Researcher: The target is the ElaA protein from Brevibacterium: MSEDSQLVVKTFDELTLAELYGIMQLRSQVFVVEQSCIFLDQDGVDTLPQTLHAFFPGDVRTMQDSHGAEVGRSLAPNAYARMLPPDFPDGPAFEPGARSIGRVVTNPEVRGGGWGRRLISELVAGHSHGLLTLNAQSHLESFYAGFGFSPNGPRFFEDGIEHTPMSRPAIA

The starting design is a 72-residue minibinder: SSEEAELNREAFKILLKMIYSMLDFLEEYLENNDDLSESQREEAERRIEILEELEALVYAKAKKYEEEAENQ

Folding the sequences together gives this model.
């Protein structure tokens, strides 16, 4: 059973090389499955001074080829999300003053361990005084509703997948 | 720590390989497709700029980390 850890939240400048690689590794796994081109994940927003990278560090894992030979190490976190700068436009969910949450992924090696729920719970708790938005895949609408998000506009399709734009109001 | 330093050196090499692989793909895409619209060409060139900036920042991180390690 993995040791519980607190969510790490860092700007690009604060990320170590190992953390940056682990984040890129995890995001690439998801984009390869959902999109044909790995470079489309690199949208120029990761390096903005106010962009936040939120993640649970994972165990370092040995990667092996089909013959059992060691080919490297995985540094992927257990879960990751990106929080955009305030007022940065991010699709239909955008509202003035909001920070958008995106790139939400969980590590397949620890899937079923509740890491996605922990990620959103702690990220929201740490930023509860601000307006938050996200563009949820519509099948996850109920999941995000559990953290106080509610739809803020009509559903839309992106890359053949239906999305529900959602926001969570600031709490005093 | 010695373990953290090793992980960062490994990550540096892999990050650069990932970036160069993406740059190589985009450069070949631009060279080998005579039929690209102006919009398609501009988007590919924008992605190259993003990746070149990321490359520079990865190098900067590595240099800063090595300087800090030498001052231990």
């Amino acid at each position: 059973m993995s040791e519980d850890s607190q969510l790490v939240v860092k700007t690009f400048d604060e990320l170590t090389l190992a953390e940056l690689y682990g984040i890129m590794q995890l995001r690439s796994q998801v984009f390869v499955v959902e999109q044909s081109c790995i470079f489309l994940d690199q949208d120029g927003v990761d390096t903005l001074p106010q962009t936040l990278h939120a993640f649970f560090p994972g165990d370092v894992r040995t990667m092996q080829d089909s013959h059992g030979a060691e080919v490297g190490r995985s540094l992927a976190p257990n879960a990751y999300a990106r929080m955009l700068p305030p007022d940065f436009p991010d699709g239909p969910a955008f509202e003035p003053g909001a920070r958008s949450i995106g790139r939400v992924v969980t590590n397949p090696e620890v899937r079923g361990g509740g890491w996605g729920r922990r990620l959103i719970s702690e990220l929201v708790a740490g930023h509860s005084h601000g307006l938050l938005t996200l563009n949820a895949q519509s099948h996850l609408e109920s999941f995000y509703a559990g953290f106080g998000f509610s739809p803020n506009g009509p559903r839309f399709f992106e890359d053949g997948i239906e999305h529900t734009p959602m926001s969570r109001p600031a709490i005093a | 720590s010695s373990e953290e330093a090793e992980l960062n050196r490994e990550a540096f090499k892999i990050l650069l390989k990932m970036i160069y692989s993406m740059l190589d793909f985009l450069e070949e895409y631009l060279e080998n497709n005579d039929d690209l619209s102006e919009s398609q060409r501009e988007e590919a060139e924008r992605r190259i700029e993003i990746l070149e900036e990321l490359e520079a920042l990865v190098y900067a991180k590595a240099k800063k980390y090595e300087e800090e390690a030498e001052n231990q």

How does it sit?

Modeller: Two helices lie against the target. On the first, Asn8, Ala11 and Leu15 gather around target Leu17, while Met22, Phe25 and Leu26 meet target Phe39. On the second, Leu54 and Leu57 cover target Phe12, and Arg47 and Lys61 hydrogen-bond to the target backbone. All structures and outcomes here are computed, not measured.

Researcher: What does the first trial, A11G with E45K, do?

Modeller: It gives a large predicted loss. Binder Ala11 nestles against target Leu17, Ala18 and Tyr21, whereas Glu45 has no lasting contact. The variant cannot be placed reliably. Glycine removes a packing methyl and may loosen the helix, though neither mutation is tested alone.

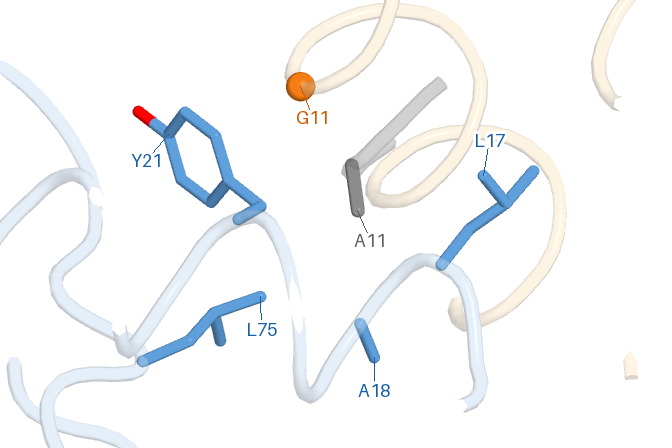
A11G beside target Leu17, Ala18 and Tyr21, with the old side chain gray, the new residue orange and target residues blue. Here and below, any dashes link polar atoms that lie close in one sampled model; a bond that most other predictions lack is treated as absent in the text.

Researcher: And E10T, A11Y and M22L?

Modeller: A large predicted loss, with no dependable pose. Threonine cannot keep binder Glu10's salt bridge to target Arg73, and tyrosine may crowd Ala11's site. Leucine could also fit target Ile38, Phe39 and Gln42 less well than flexible methionine.

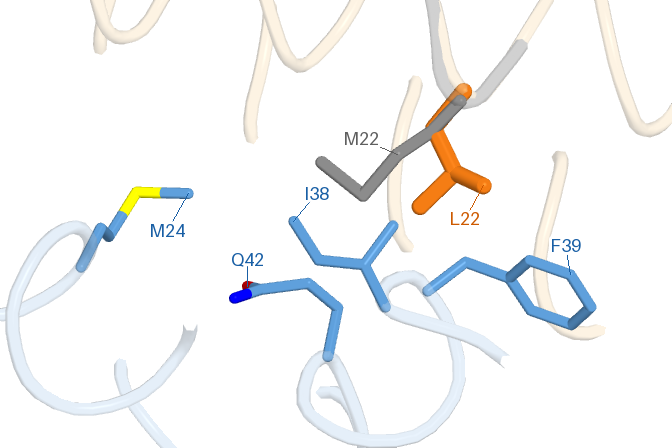
M22L laid onto the earlier pose, near target Ile38, Phe39 and Gln42.

Researcher: What about E10K, F12R and L54A?

Modeller: The predicted loss is again large, and the placement uncertain. Lysine would face like-charged target Arg73, arginine puts charge beside target Leu17, and alanine shortens a side chain resting on target Phe12 and Met24. Any could contribute.

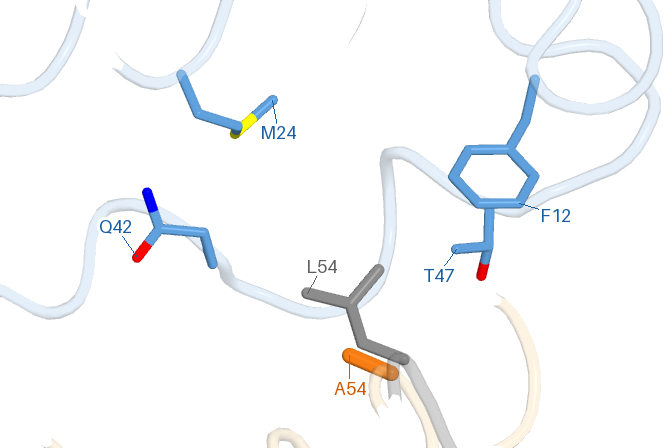
L54A with target Phe12 and Met24.

Researcher: How do E4L and N8V fare?

Modeller: They bring a large predicted loss. Binder Glu4 has no regular partner, but Asn8 hydrogen-bonds to the backbone of target Leu17 and Ala18. Valine's side chain cannot do that, which may explain why no convincing pose emerges.

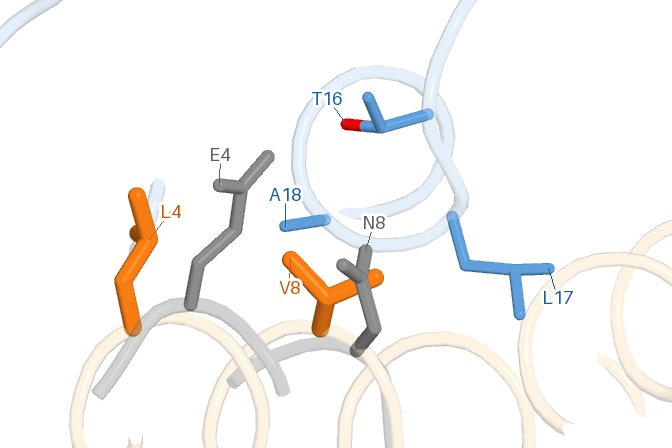
N8V and E4L laid onto the earlier pose, beside target Thr16, Leu17 and Ala18.

Researcher: And E4L with N8W and L26W?

Modeller: Another large predicted loss, with the pose unresolved. Tryptophan probably cannot copy the bonding geometry of binder Asn8's small amide, although added bulk against target Phe39 from L26W could also matter.

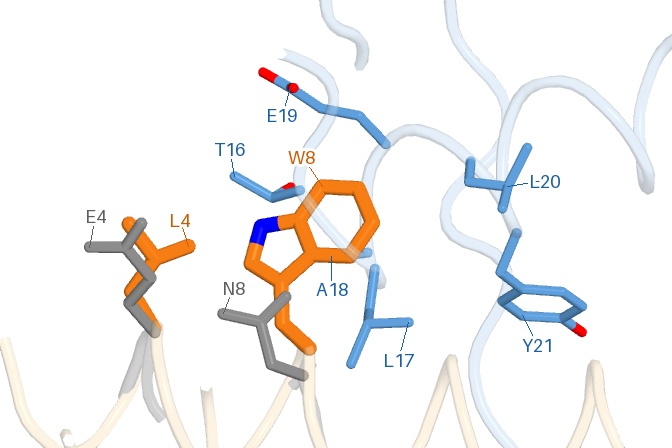
N8W and E4L laid onto the earlier pose, near target Thr16 through Tyr21.

Researcher: What happens with L23I and A62H?

Modeller: They yield a predicted gain and become part of the running best. Binder position 23 has no persistent target contact either way, and position 62 only grazes target Leu17 before and after. These contacts don't explain the gain.

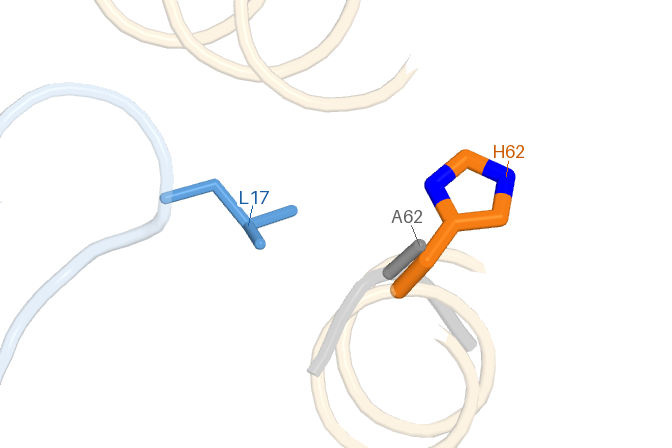
A62H beside target Leu17.

Researcher: On that background, what of F25N, L54V and V58A?

Modeller: A large loss is predicted, and the binder finds no clear position. In the running best, Phe25 no longer holds a contact, and Val58 just brushes target Leu17 and Leu20. Shortening Leu54, which lies against target Phe12 and Met24, is a plausible cause.

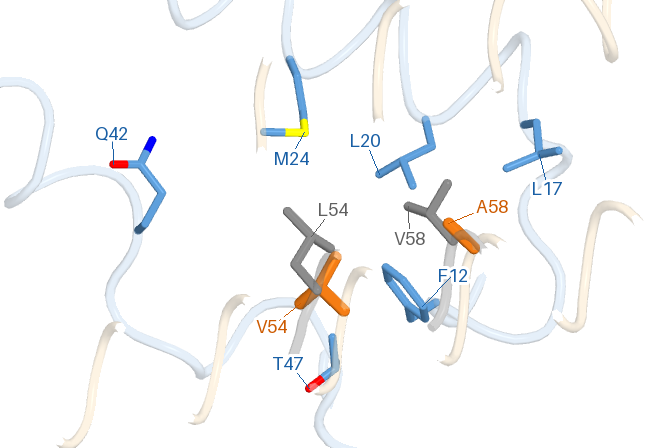
L54V and V58A with target Phe12, Leu17, Leu20 and Met24.

Researcher: And L57F with K61W?

Modeller: That pair produces a large predicted loss. Binder Phe57 keeps leucine's partners, target Phe12 and Thr47. Binder Lys61 hydrogen-bonds to the backbone of target Phe12, Asp13 and Leu15, while tryptophan still packs there but bonds only to Leu15. Aromatic bulk seems a poor substitute for an ammonium group that can serve several carbonyls.

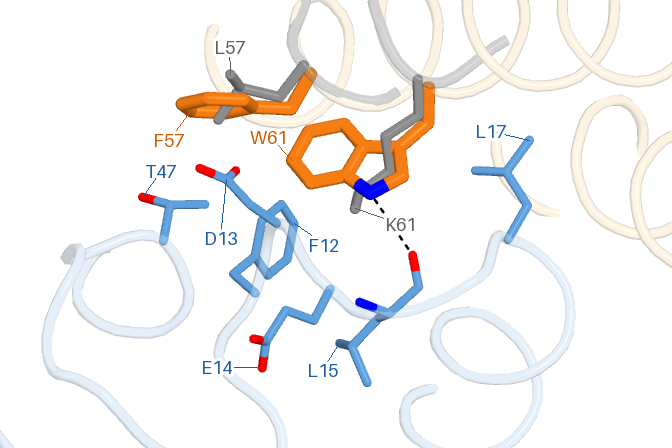
K61W and L57F with target Phe12, Asp13, Leu15 and Thr47.

Researcher: What do N8Y and I14Y do?

Modeller: They cause a large predicted loss. Binder Asn8's backbone bonds and Ile14's contact with target Tyr21 disappear, and the binder sits differently, with neither new tyrosine steadily engaged. The rings may be too big for the original arrangement.

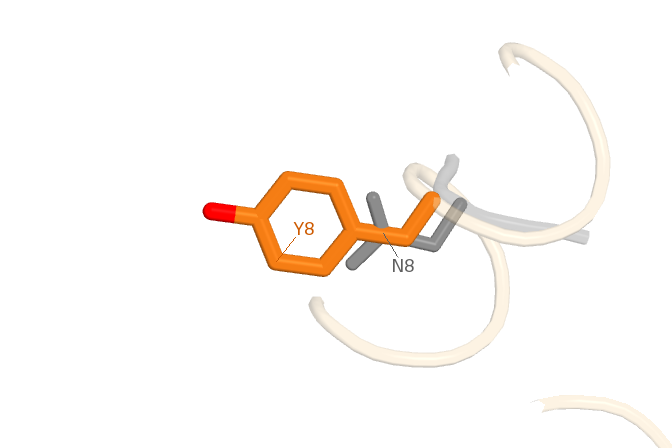
N8Y, with the old binder laid onto the new pose.

Researcher: How about A11G, F25Q and S39A?

Modeller: The result is a large predicted loss without a trustworthy pose. Of these binder positions, only Ala11 consistently touches the target, at Leu17 and Tyr21. Both trials containing A11G lose heavily, which suggests the methyl matters without proving it.

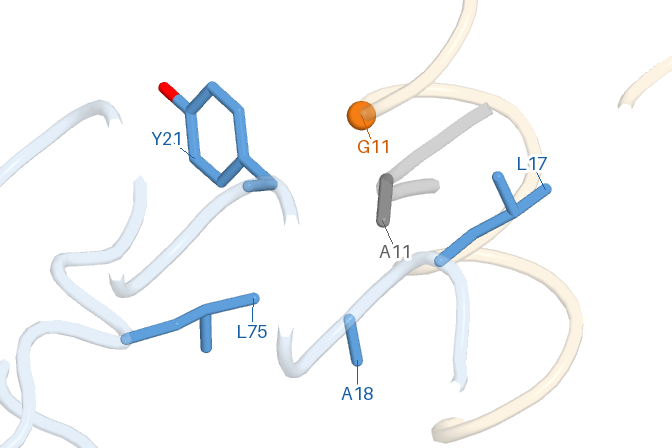
A11G with target Leu17, Ala18 and Tyr21.

Researcher: And F25Q with L26A and E70R?

Modeller: This is a predicted gain, and all three mutations carry forward. Binder Phe25 and Leu26 lack stable contacts in the previous running best. Now Gln25 hydrogen-bonds to the backbone of target Ile38 and meets Ser36 and Phe39. Binder Ala26, Met22, Tyr29 and Arg47 also settle against Phe39, while position 70 stays unengaged. A polar amide beside a smaller neighbour may let the helix sit closer.

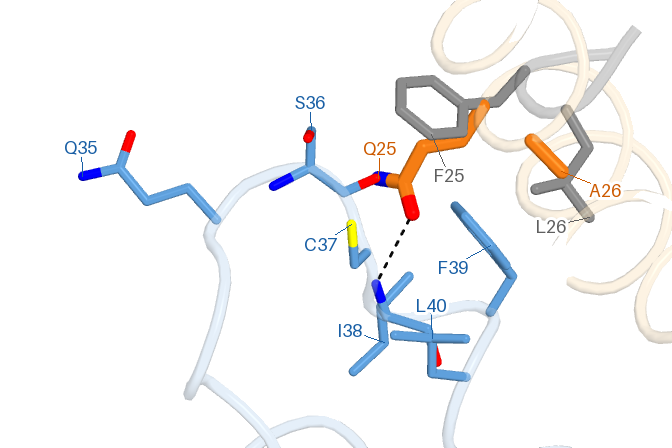
F25Q and L26A with target Ser36, Ile38 and Phe39.

Researcher: What follows from N8L and A11Y?

Modeller: A large predicted loss, leaving no reliable placement. Leucine is about the size of binder Asn8 but lacks its hydrogen-bonding amide, and tyrosine probably overfills Ala11's space against target Leu17, Ala18 and Tyr21.

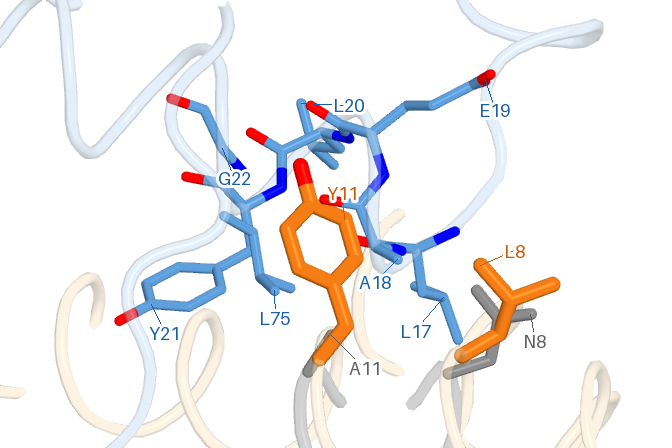
A11Y and N8L laid onto the earlier pose, near target Leu17, Ala18 and Tyr21.

Researcher: And E10R, L15T and A26W?

Modeller: A predicted loss, though a milder one. Binder Arg10 forfeits the salt bridge to target Arg73 and only skims Gly72. Binder Thr15 scarcely reaches target Leu17, Leu20 and Tyr21, which leucine covers. Binder Trp26 retains contact with target Phe39, but Met22 loses it. Binder Asn8 and Ala11 also shed contacts, although Leu7 picks up target Ala18. Lost charge pairing and thinner packing may both count.

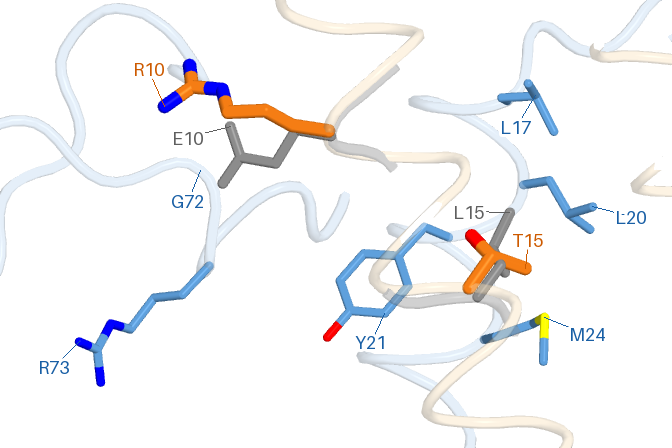
L15T and E10R with target Leu17, Leu20, Tyr21 and Arg73.

Researcher: What about E4R, R47E and L54V?

Modeller: The predicted loss is large, and no pose is convincing. Binder Glu4 merely grazes target Thr16, but Arg47 hydrogen-bonds to the backbone of target Leu40 and Gln42 and lies against Asp43. Glutamate cannot donate those bonds and may repel the aspartate. L54V, also present in an earlier loss, could contribute.

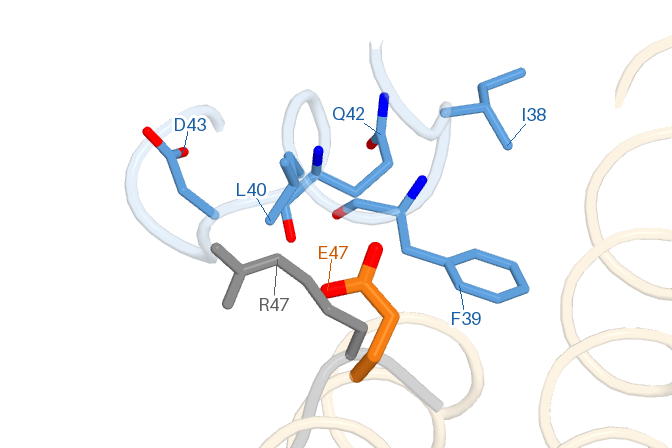
R47E with target Leu40, Gln42 and Asp43.

Researcher: And I14G with S21G?

Modeller: Together they give a predicted gain, and both are kept. Binder position 14 largely withdraws from target Tyr21, and position 21 remains without a steady partner. Elsewhere, binder Leu7, Glu10 and Met18 gain packing against target Leu75, Arg73 and Gln25 respectively, while binder Tyr65 leaves target Leu17. Glycine usually weakens helices, but removing bulk here may let neighbours approach.

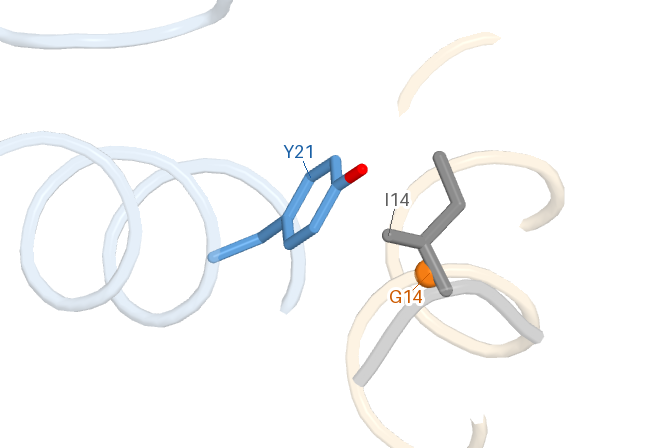
I14G beside target Tyr21.

Researcher: Which design is best overall?

Modeller: That one, a large predicted gain over the start. It carries I14G, S21G, L23I, F25Q, L26A, A62H and E70R: SSEEAELNREAFKGLLKMIYGMIDQAEEYLENNDDLSESQREEAERRIEILEELEALVYAKHKKYEEEARNQ

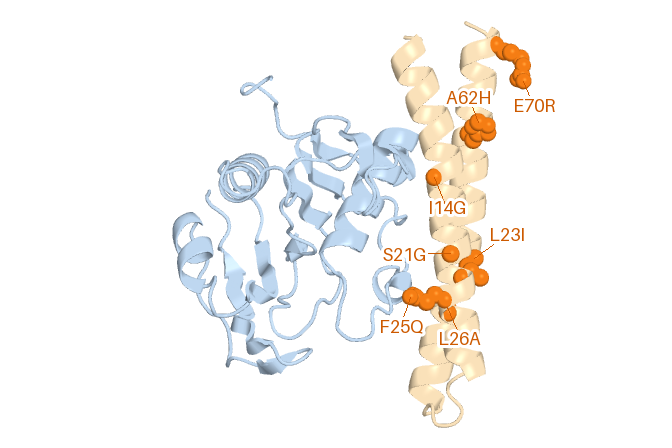
The final complex, with the target pale blue, the binder pale orange and side chains that differ from the start as orange spheres.

Researcher: So what does this target want from a binder?

Modeller: The predictions favor polar side chains that reach its backbone: binder Asn8 at target Leu17 and Ala18, Gln25 around target Ile38, Arg47 at target Leu40 and Gln42, and Lys61 around target Asp13. An acidic residue at binder position 10 complements target Arg73.

Between these anchors, they favor hydrophobic binder Leu15, Met18, Leu54 and Leu57 over the patch formed by target Phe12, Leu17, Tyr21 and Met24, with binder Met22, Ala26 and Tyr29 around target Phe39. Binder position 11 appears to suit alanine, while 14 and 21 accept glycine together.

They disfavor designs that replace Asn8, shrink or enlarge Ala11, shorten Leu15 or Leu54, reverse the charge at 10 or 47, or put tryptophan at 61. Every trial combines mutations, so each single-position preference remains an inference.